The target is an archaeal ferric-chelate reductase (NAD(P)H): MEKLYHLLYPMRVLLISSSHAGKDNIMPAAWVFPLSFDPPLFGAAISKKRFSYSLIHDSKAYAINTVASGMEKGMWLCGSKTGKDMDKFKEAGWKKENGKKTVLIADAPVSIECEVVDEYAAGDHIIFVGKAINVVKRREAKGLYHRGGEELEAI

The starting binder is a nanobody, numbered sequentially along its chain: QVQLVESGGGLVQAGDSLTLSCAASGRLSSFSRVGWFRQHPGKEREFVASILSRSRNTYYADSVKGRFTISRDDVKNMVYLQMNSLKPEDTAVYYCAAQRVADLDFGEEDIDYWGQGTQVTVSS

Structure prediction before any mutation:
């Protein structure tokens, strides 16, 4: 079956970090979108088959981390290496920062920490509706956009 | 339409080496990412290794890192998995897997084409 979402490329790449019961994960994601200005809500569509799904569902929290040039190897690693026993922060060489409810990627230009306020089933994915509860802005950087395949562009 | 055919599986002793091959029926270079998964008896398929088409960057599951090496030959349309220092825990059916246009993730649900699998059995 053709993956129709490829027709929407280019898409902004983000890193979703999450934590529960002493386990952390980082997954690259392009299905992250703003939903509301007031209150500040975001959506993240995440497959129930991802390890991050269970962490987010159980903790009711996730963080949206922006991706800058120089983070591409870590990004691909987080998406290519699977397994709930892997330390993604160590493997990517990224420093972990503790947020109010979950973990943040200290190397990211911006982290937006979200508390899950709702979940909506959408086919094989769940949309986690997250209210921004903590924002850490560390530096200015161009956004990283995925054009399909290995094609990435900083804008 | 596209076929991936694995070969090179078999019965070996712990500590032995084995090379798996995957022949693609079309141009291998048309797939952004290819790799290997394995399935232990009664378990779901798990990621083993992958290689990207342009960058040639490789990624490995922690359980095989340092022992297994993935490579690809786009002229011969072959993907290889060199397995060294094999352990009984490596016993599984090994599957070749491909994405035509690489997604950000390379999990089982993200694979466009699967091979039929080849059995590797490592006796102690």
């Amino acid at each position: 079956m053709e993956k129709l979402y490829h027709l929407l490329y280019p898409m902004r790449v983000l890193l979703i970090s999450s934590s529960h019961a002493g386990k952390d994960n980082i997954m690259p994601a392009a299905w992250v979108f703003p939903l509301s200005f007031d209150p500040p809500l975001f959506g993240a569509a995440i497959s129930k088959k991802r390890f991050s799904y269970s962490l987010i569902h159980d903790s009711k929290a996730y963080a949206i981390n922006t991706v800058a040039s120089g983070m591409e190897k870590g990004m691909w690693l987080c998406g290519s290496k699977t397994g709930k026993d892997m330390d993604k922060f160590k493997e990517a060489g990224w420093k972990k920062e503790n947020g109010k409810k979950t973990v943040l990627i200290a190397d990211a230009p911006v982290s937006i920490e979200c508390e899950v306020v709702d979940e909506y089933a959408a086919g094989d994915h769940i949309i986690f509706v997250g209210k921004a509860i903590n924002v850490v802005k560390r530096r200015e950087a161009k956004g990283l956009y995925h054009r399909g395949g290995e094609e990435l562009e900083a804008i | 339409q596209v076929q991936l055919v694995e070969s090179g599986g078999g019965l070996v002793q712990a500590g032995d080496s084995l090379t798996l091959s995957c022949a693609a029926s079309g141009r291998l270079s048309s797939f952004s990412r290819v790799g290997w998964f394995r399935q232990h008896p009664g378990k779901e398929r798990e990621f083993v290794a992958s290689i990207l088409s342009r960058s040639r960057n490789t990624y490995y599951a922690d359980s095989v890192k340092g022992r297994f090496t993935i490579s690809r030959d786009d002229v011969k349309n072959m993907v290889y998995l060199q397995m060294n220092s094999l352990k009984p825990e490596d016993t599984a059916v090994y599957y070749c897997a491909a994405q035509r246009v690489a997604d950000l993730d390379f999990g089982e649900e993200d694979i466009d084409y699967w091979g039929q699998g080849t059995q590797v059995t490592v006796s102690s």

Structures and binding changes alike come from computational predictions, not laboratory measurements.

Problem. A variant has lysine in place of Arg54, isoleucine in place of Phe106 and isoleucine in place of Asp112. The original residues bond, respectively, to the target's Glu150 and Glu151, its Gly79 backbone and its Lys3. Is predicted binding worse than for the baseline, the best design so far?

Solution. Yes, far worse, and the baseline stays. No reliable complex emerges. Isoleucine cannot form the salt bridge to Lys3, but any of the replacements could be responsible.

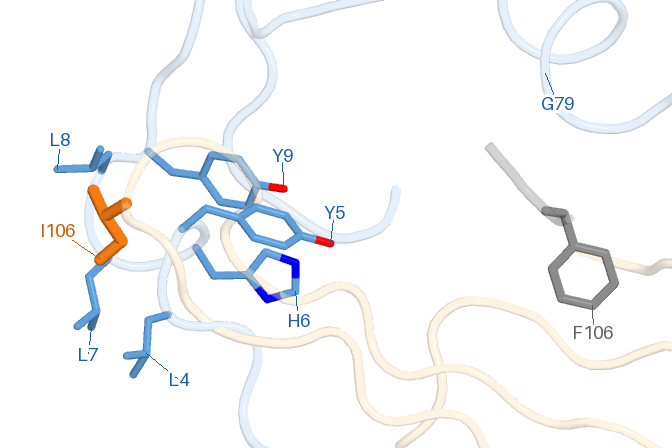
Isoleucine in place of Phe106, overlaid on the earlier pose with target Leu4 through Tyr9 and Gly79; old side chains are gray, new ones orange and target residues blue. In every panel, a dashed line is a polar contact in that particular model; only those that persist from model to model count as bonds in the text.

Problem. The binder's Val101, in CDR3, rests against target His6 and Gly148. Does isoleucine in its place compromise predicted binding?

Solution. No, it roughly matches the baseline, which is kept. Isoleucine touches the same residues, so its extra carbon seems to add little.

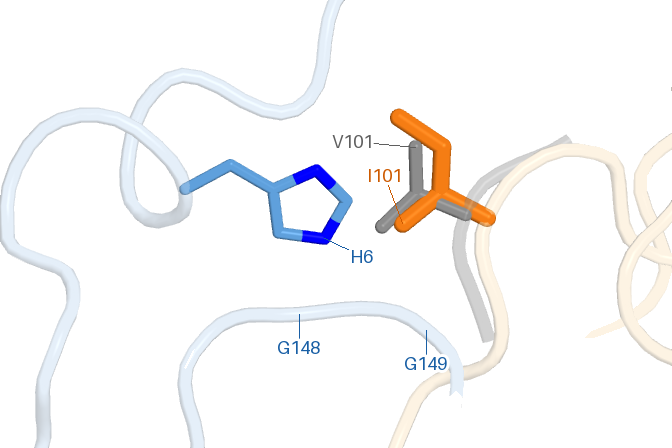
Isoleucine in place of Val101, with target His6, Gly148 and Gly149.

Problem. The binder's Asp110 forms a salt bridge with target Arg50 and a backbone hydrogen bond to target Lys3. With asparagine in its place, would the modelled complex be more or less stable?

Solution. More stable, and this becomes the baseline. The neutral amide loses the salt bridge, while the backbone bond survives. The binder's Asp105 now touches target Gly79, and its Arg33 leaves target Trp76. These shifts do not clearly explain the gain, but the bridge appears dispensable here.

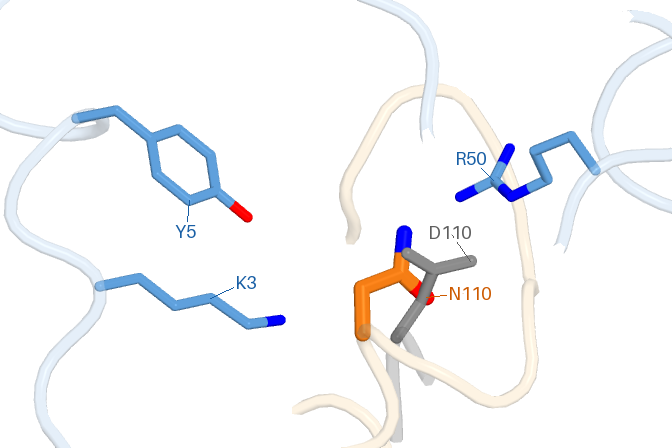
Asparagine in place of Asp110, with target Lys3, Tyr5 and Arg50.

Problem. The binder's Ser50, in CDR2, only grazes target Ser80. Would ordering leucine in its place be expected to give a better binder?

Solution. No, a far worse one is predicted, so serine stays. The model finds no convincing placement. Perhaps leucine crowds the interface or the nanobody's own loops.

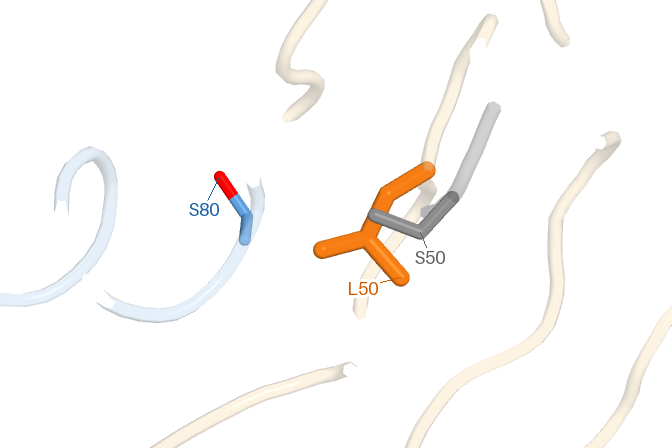
Leucine in place of Ser50, with target Ser80.

Problem. Consider threonine in place of Ser53, tryptophan in place of Tyr59 and leucine in place of Phe106. Tyr59 lies against target Trp76, Leu77, Ser80 and Lys81; the other two bond through their backbones to target Glu150 and Gly79. Does this tend to improve or spoil predicted binding?

Solution. It tends to spoil it, and the baseline stands. All those contacts persist, leaving the decline unexplained.

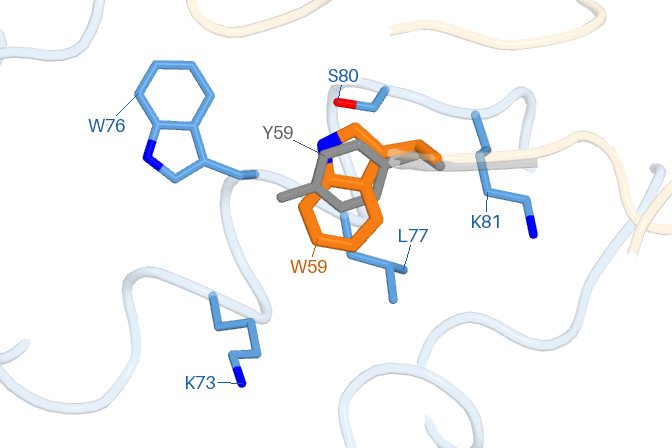
Tryptophan in place of Tyr59, with target Lys73, Trp76, Leu77, Ser80 and Lys81.

Problem. Take proline in place of Tyr59, tryptophan in place of Phe106 and aspartate in place of Asn110. The old residues meet the target's Trp76 helix, Gly79 and Lys3, respectively. Describe the predicted binding relative to the baseline.

Solution. It is far weaker, and nothing is retained. Tryptophan adds contacts around target Gly79 and aspartate regains target Arg50, but proline touches only target Leu77. The binder's Phe47 also leaves target Ser80 and Lys81. Proline may distort its strand, though this variant cannot isolate that effect.

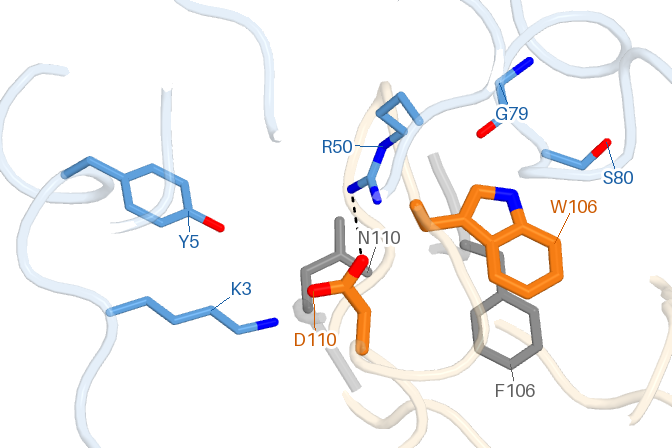
Tryptophan in place of Phe106 and aspartate in place of Asn110, with target Lys3, Tyr5, Arg50, Gly79 and Ser80.

Problem. The binder's Ser32, in CDR1, brushes target Gly149 and Glu150. Is a variant with arginine in its place predicted to bind worse?

Solution. Yes, far worse, so it is dropped. Arginine still only brushes them, forming no salt bridge with the glutamate. The contacts reveal no cause, but the position may suit small residues.

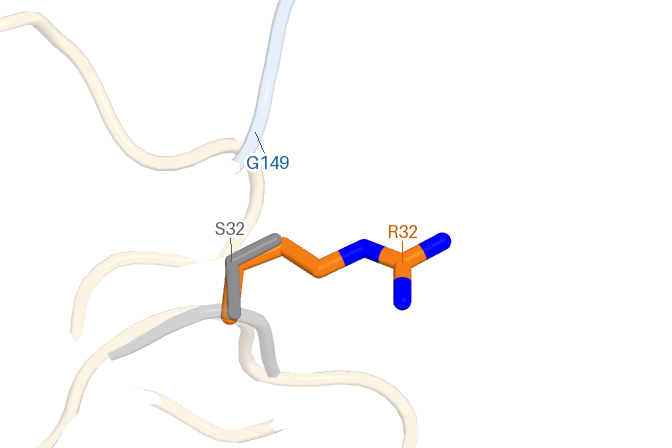
Arginine in place of Ser32, with target Gly149.

Problem. The binder's Leu52 touches target Trp76 and Glu150, its Glu109 meets target Ser47 and Arg50, and its Asn110 bonds to target Lys3. Do threonine in place of Leu52, glutamine in place of Glu109 and tyrosine in place of Asn110 compromise predicted binding?

Solution. Yes, severely, and the baseline stays. Threonine and tyrosine gain hydrogen bonds to target Glu150 and His125, but position 52 loses Trp76 and position 109 loses its salt bridge to Arg50. Those losses may outweigh the new bonds.

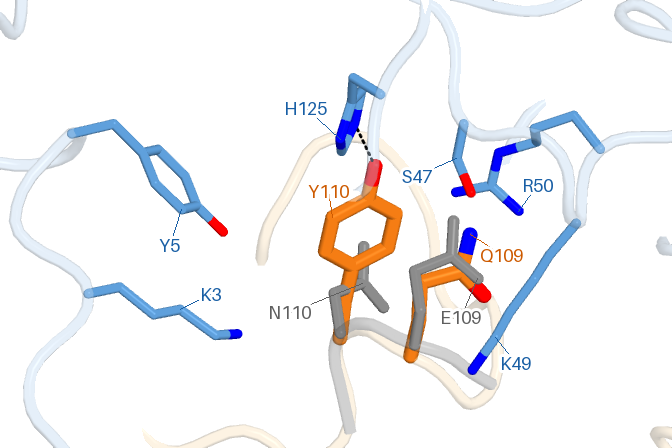
Glutamine in place of Glu109 and tyrosine in place of Asn110, with target Lys3, Ser47, Lys49, Arg50 and His125.

Problem. A variant has tyrosine in place of Ser32, leucine in place of Val101 and threonine in place of Asp103. Ser32 skims target Gly149 and Glu150, Val101 touches target His6 and Gly148, and Asp103 bonds to target Lys3, Tyr5 and His6. Would the modelled complex be more or less stable?

Solution. Much less stable, with no trustworthy pose, so all are discarded. Bulk at 32 and lost charge at 103 are both plausible causes.

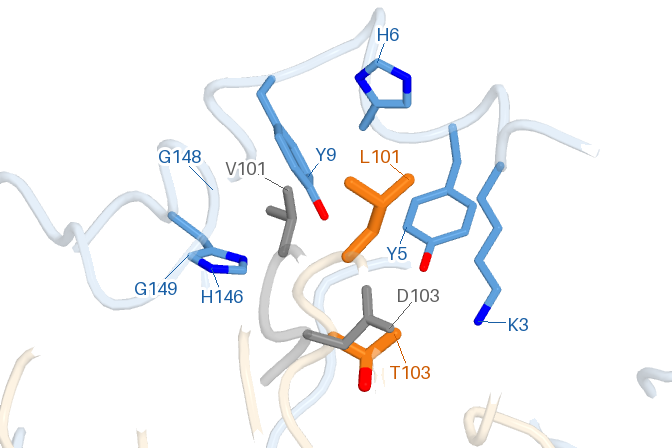
Threonine in place of Asp103 and leucine in place of Val101, with target Lys3, Tyr5, His6 and Gly148.

Problem. Consider glycine in place of Tyr59, leucine in place of Val101 and glutamine in place of Asn110, which touch the target's Trp76 helix, His6 and Gly148, and Lys3, respectively. Would ordering this variant be expected to give a better binder?

Solution. No, a worse one is predicted, and the baseline holds. Leucine adds target Gly149 and glutamine bonds to target Arg50, but glycine scarcely reaches the helix. The missing aromatic ring may be the larger effect.

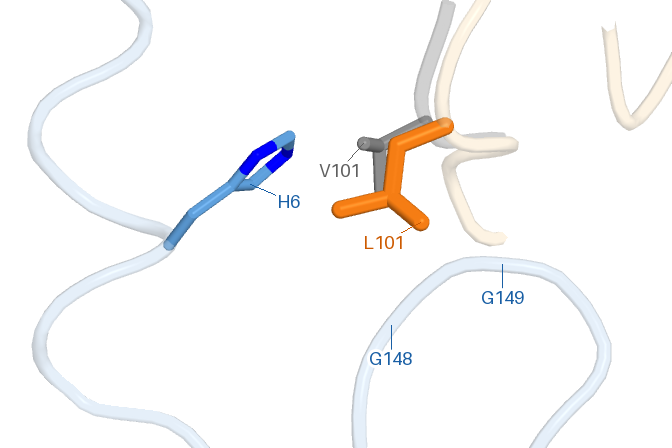
Leucine in place of Val101, with target His6, Gly148 and Gly149.

Problem. Take phenylalanine in place of Tyr59, histidine in place of Asp105 and glycine in place of Glu109. The tyrosine covers the target's Trp76 helix, and both acids form salt bridges with target Arg50. Is this predicted to improve or spoil binding?

Solution. To spoil it, so none is kept. Phenylalanine loses target Ser80 and Lys81, while histidine gains target Met27 and Pro28. Both salt bridges vanish, and leaving Arg50 without an acidic partner may be costly.

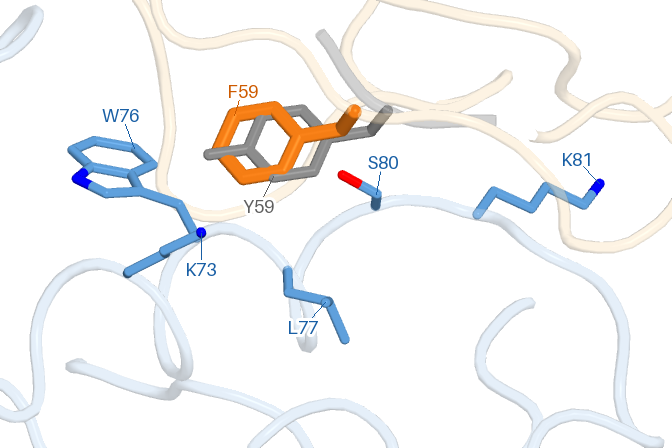
Phenylalanine in place of Tyr59, with target Trp76, Leu77, Ser80 and Lys81.

Problem. The binder's Asp103 forms a salt bridge with target Lys3 and hydrogen bonds with target Tyr5 and His6. Describe the predicted binding with tryptophan in its place.

Solution. It is far weaker, and aspartate stays. No dependable complex is found. A large neutral ring probably cannot fit or satisfy this polar cluster.

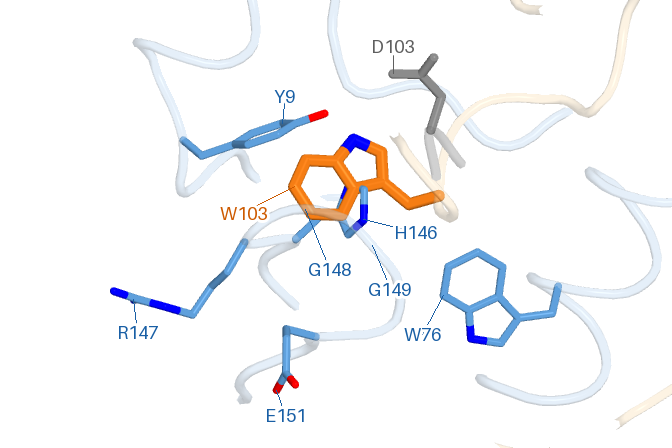
Tryptophan in place of Asp103, overlaid on the earlier pose with target Tyr9, Trp76, His146 and Gly148.

Problem. Is a variant with glutamate in place of Asp103, the partner of target Lys3, Tyr5 and His6, predicted to bind worse than the baseline?

Solution. Yes, worse, and it is set aside. Glutamate keeps those bonds and also bonds to target Tyr9, so the contacts do not explain the loss. The site may need aspartate's shorter reach as well as its charge.

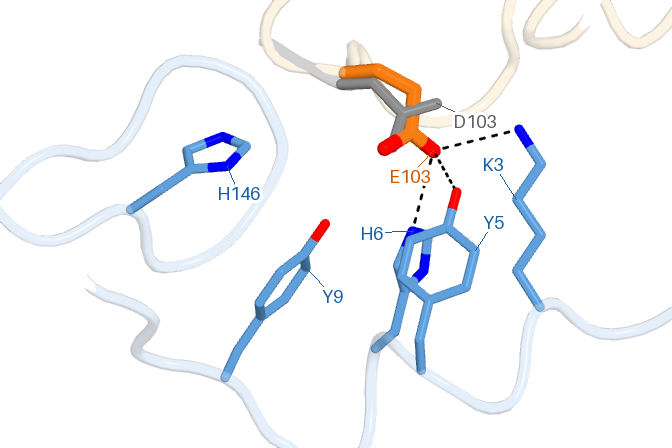
Glutamate in place of Asp103, with target Lys3, Tyr5, His6 and Tyr9.

Problem. Consider glycine in place of Ser32, methionine in place of Leu52 and glutamine in place of Asp105. Ser32 grazes target Gly149 and Glu150, Leu52 touches target Trp76 and Glu150, and Asp105 meets target Arg50 and Gly79. Does this compromise predicted binding?

Solution. No, it is an improvement, and all three enter the baseline. Glycine makes little contact, and methionine keeps leucine's partners. Glutamine trades the salt bridge for packing and a hydrogen bond to the backbone of target Pro28, while the binder's Leu104 reaches target Trp76. The loop may sit more snugly, though no single replacement can be credited.

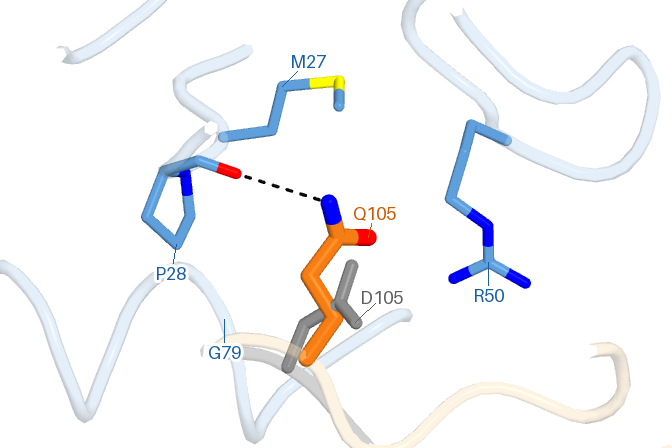
Glutamine in place of Asp105, with target Met27, Pro28, Arg50 and Gly79.

Problem. A variant has lysine in place of Arg54, leucine in place of Ala102 and aspartate in place of Asn110. The old residues bond to target Glu150 and Glu151, Gly149, and Lys3, respectively. Would the modelled complex be more or less stable?

Solution. More stable, making this the baseline. Lysine keeps the salt bridge to Glu151, and aspartate restores one to target Arg50. Leucine packs against target Trp76, Gly149 and Glu150, its backbone bonding to target His146 and Gly148. That added packing may help, but is not tested separately. Lysine at 54 and aspartate at 110 each appeared in an unsuccessful variant, so context evidently matters.

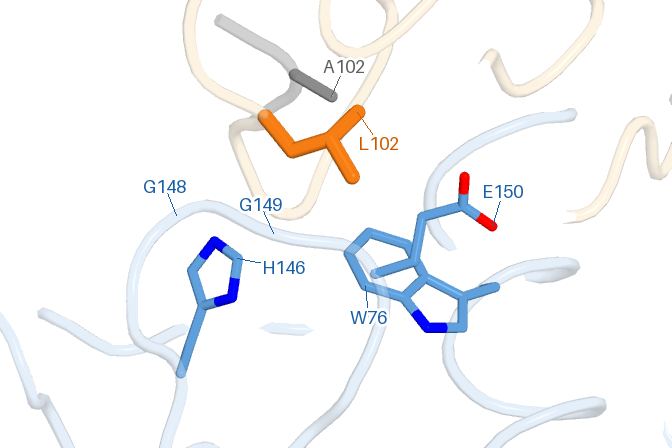
Leucine in place of Ala102, with target Trp76, His146, Gly148, Gly149 and Glu150.

Problem. Take proline in place of Gly107, tyrosine in place of Glu109 and serine in place of Asp110. The glycine skims target Arg50 and Thr82, and both acids pair with Arg50. Would ordering this be expected to give a better binder?

Solution. No, a far worse one is predicted, and the baseline remains. No credible pose results. Arg50 again lacks acidic partners, and proline may also restrict the loop.

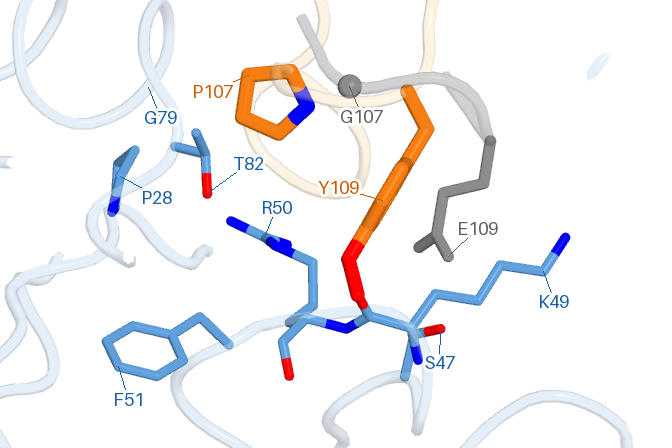
Tyrosine in place of Glu109 and proline in place of Gly107, with target Ser47, Lys49, Arg50 and Thr82.

Problem. Consider arginine in place of Tyr59, isoleucine in place of Val101 and valine in place of Leu104. Tyr59 covers target Trp76, Leu77 and Ser80; Val101 touches target His6 and Gly148; Leu104 nestles among target Val13, Pro28, Ala29, Met75, Trp76 and His146. Does this tend to improve or spoil predicted binding?

Solution. It spoils it badly, and none is adopted. Arginine retains only Ser80, isoleucine loses Gly148, and the shorter valine exchanges Pro28 and Ala29 for target Ala30. Isoleucine alone was tolerated earlier, so poorer hydrophobic packing at 59 or 104 seems the likelier cause.

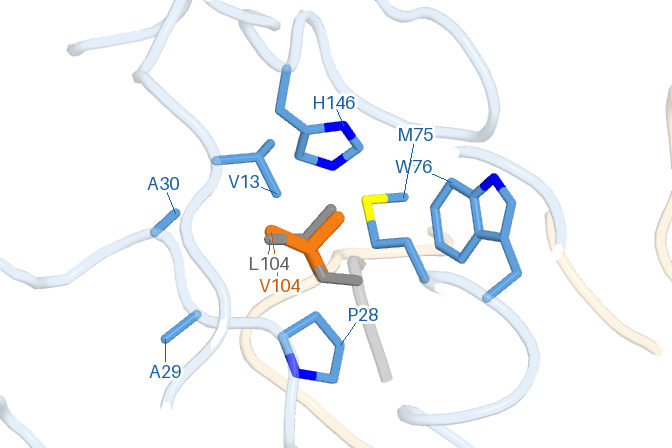
Valine in place of Leu104, with target Val13, Pro28, Ala29, Ala30, Met75, Trp76 and His146.

The best design, predicted to bind far better than the start, carries Gly32, Met52, Lys54, Leu102 and Gln105, with its original Asp110 restored: QVQLVESGGGLVQAGDSLTLSCAASGRLSSFGRVGWFRQHPGKEREFVASIMSKSRNTYYADSVKGRFTISRDDVKNMVYLQMNSLKPEDTAVYYCAAQRVLDLQFGEEDIDYWGQGTQVTVSS

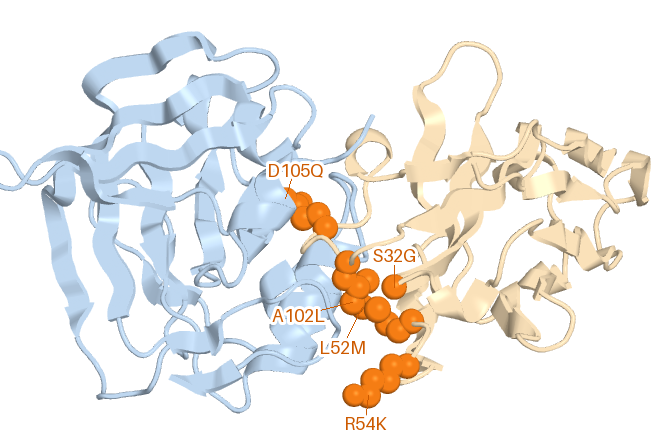
The final complex, with the target pale blue, the binder pale orange and side chains that differ from the start as orange spheres.

The predictions favor a binder whose CDR3 combines hydrophobic packing with well-placed acids. Its Leu104 fills the pocket around target Val13, Pro28 and Met75, with Leu102 against target Trp76 and Gln105 against target Pro28. Valine or isoleucine serves at 101. The clearest requirement is a short acid at 103, facing target Lys3, Tyr5 and His6. Glu109 appears to be the partner to keep for target Arg50, while 110 accepts aspartate or asparagine depending on context.

Outside CDR3, the predictions favor Tyr59 on the target's Trp76 helix, a sizeable hydrophobic residue at 52 and a positive charge at 54 beside target Glu151. They disfavor bulk at 32 or 50 and replacing Asp103. Variants altering Tyr59, Leu104, Phe106 or Glu109 also fare worse, though always with other replacements present, so those preferences are less certain.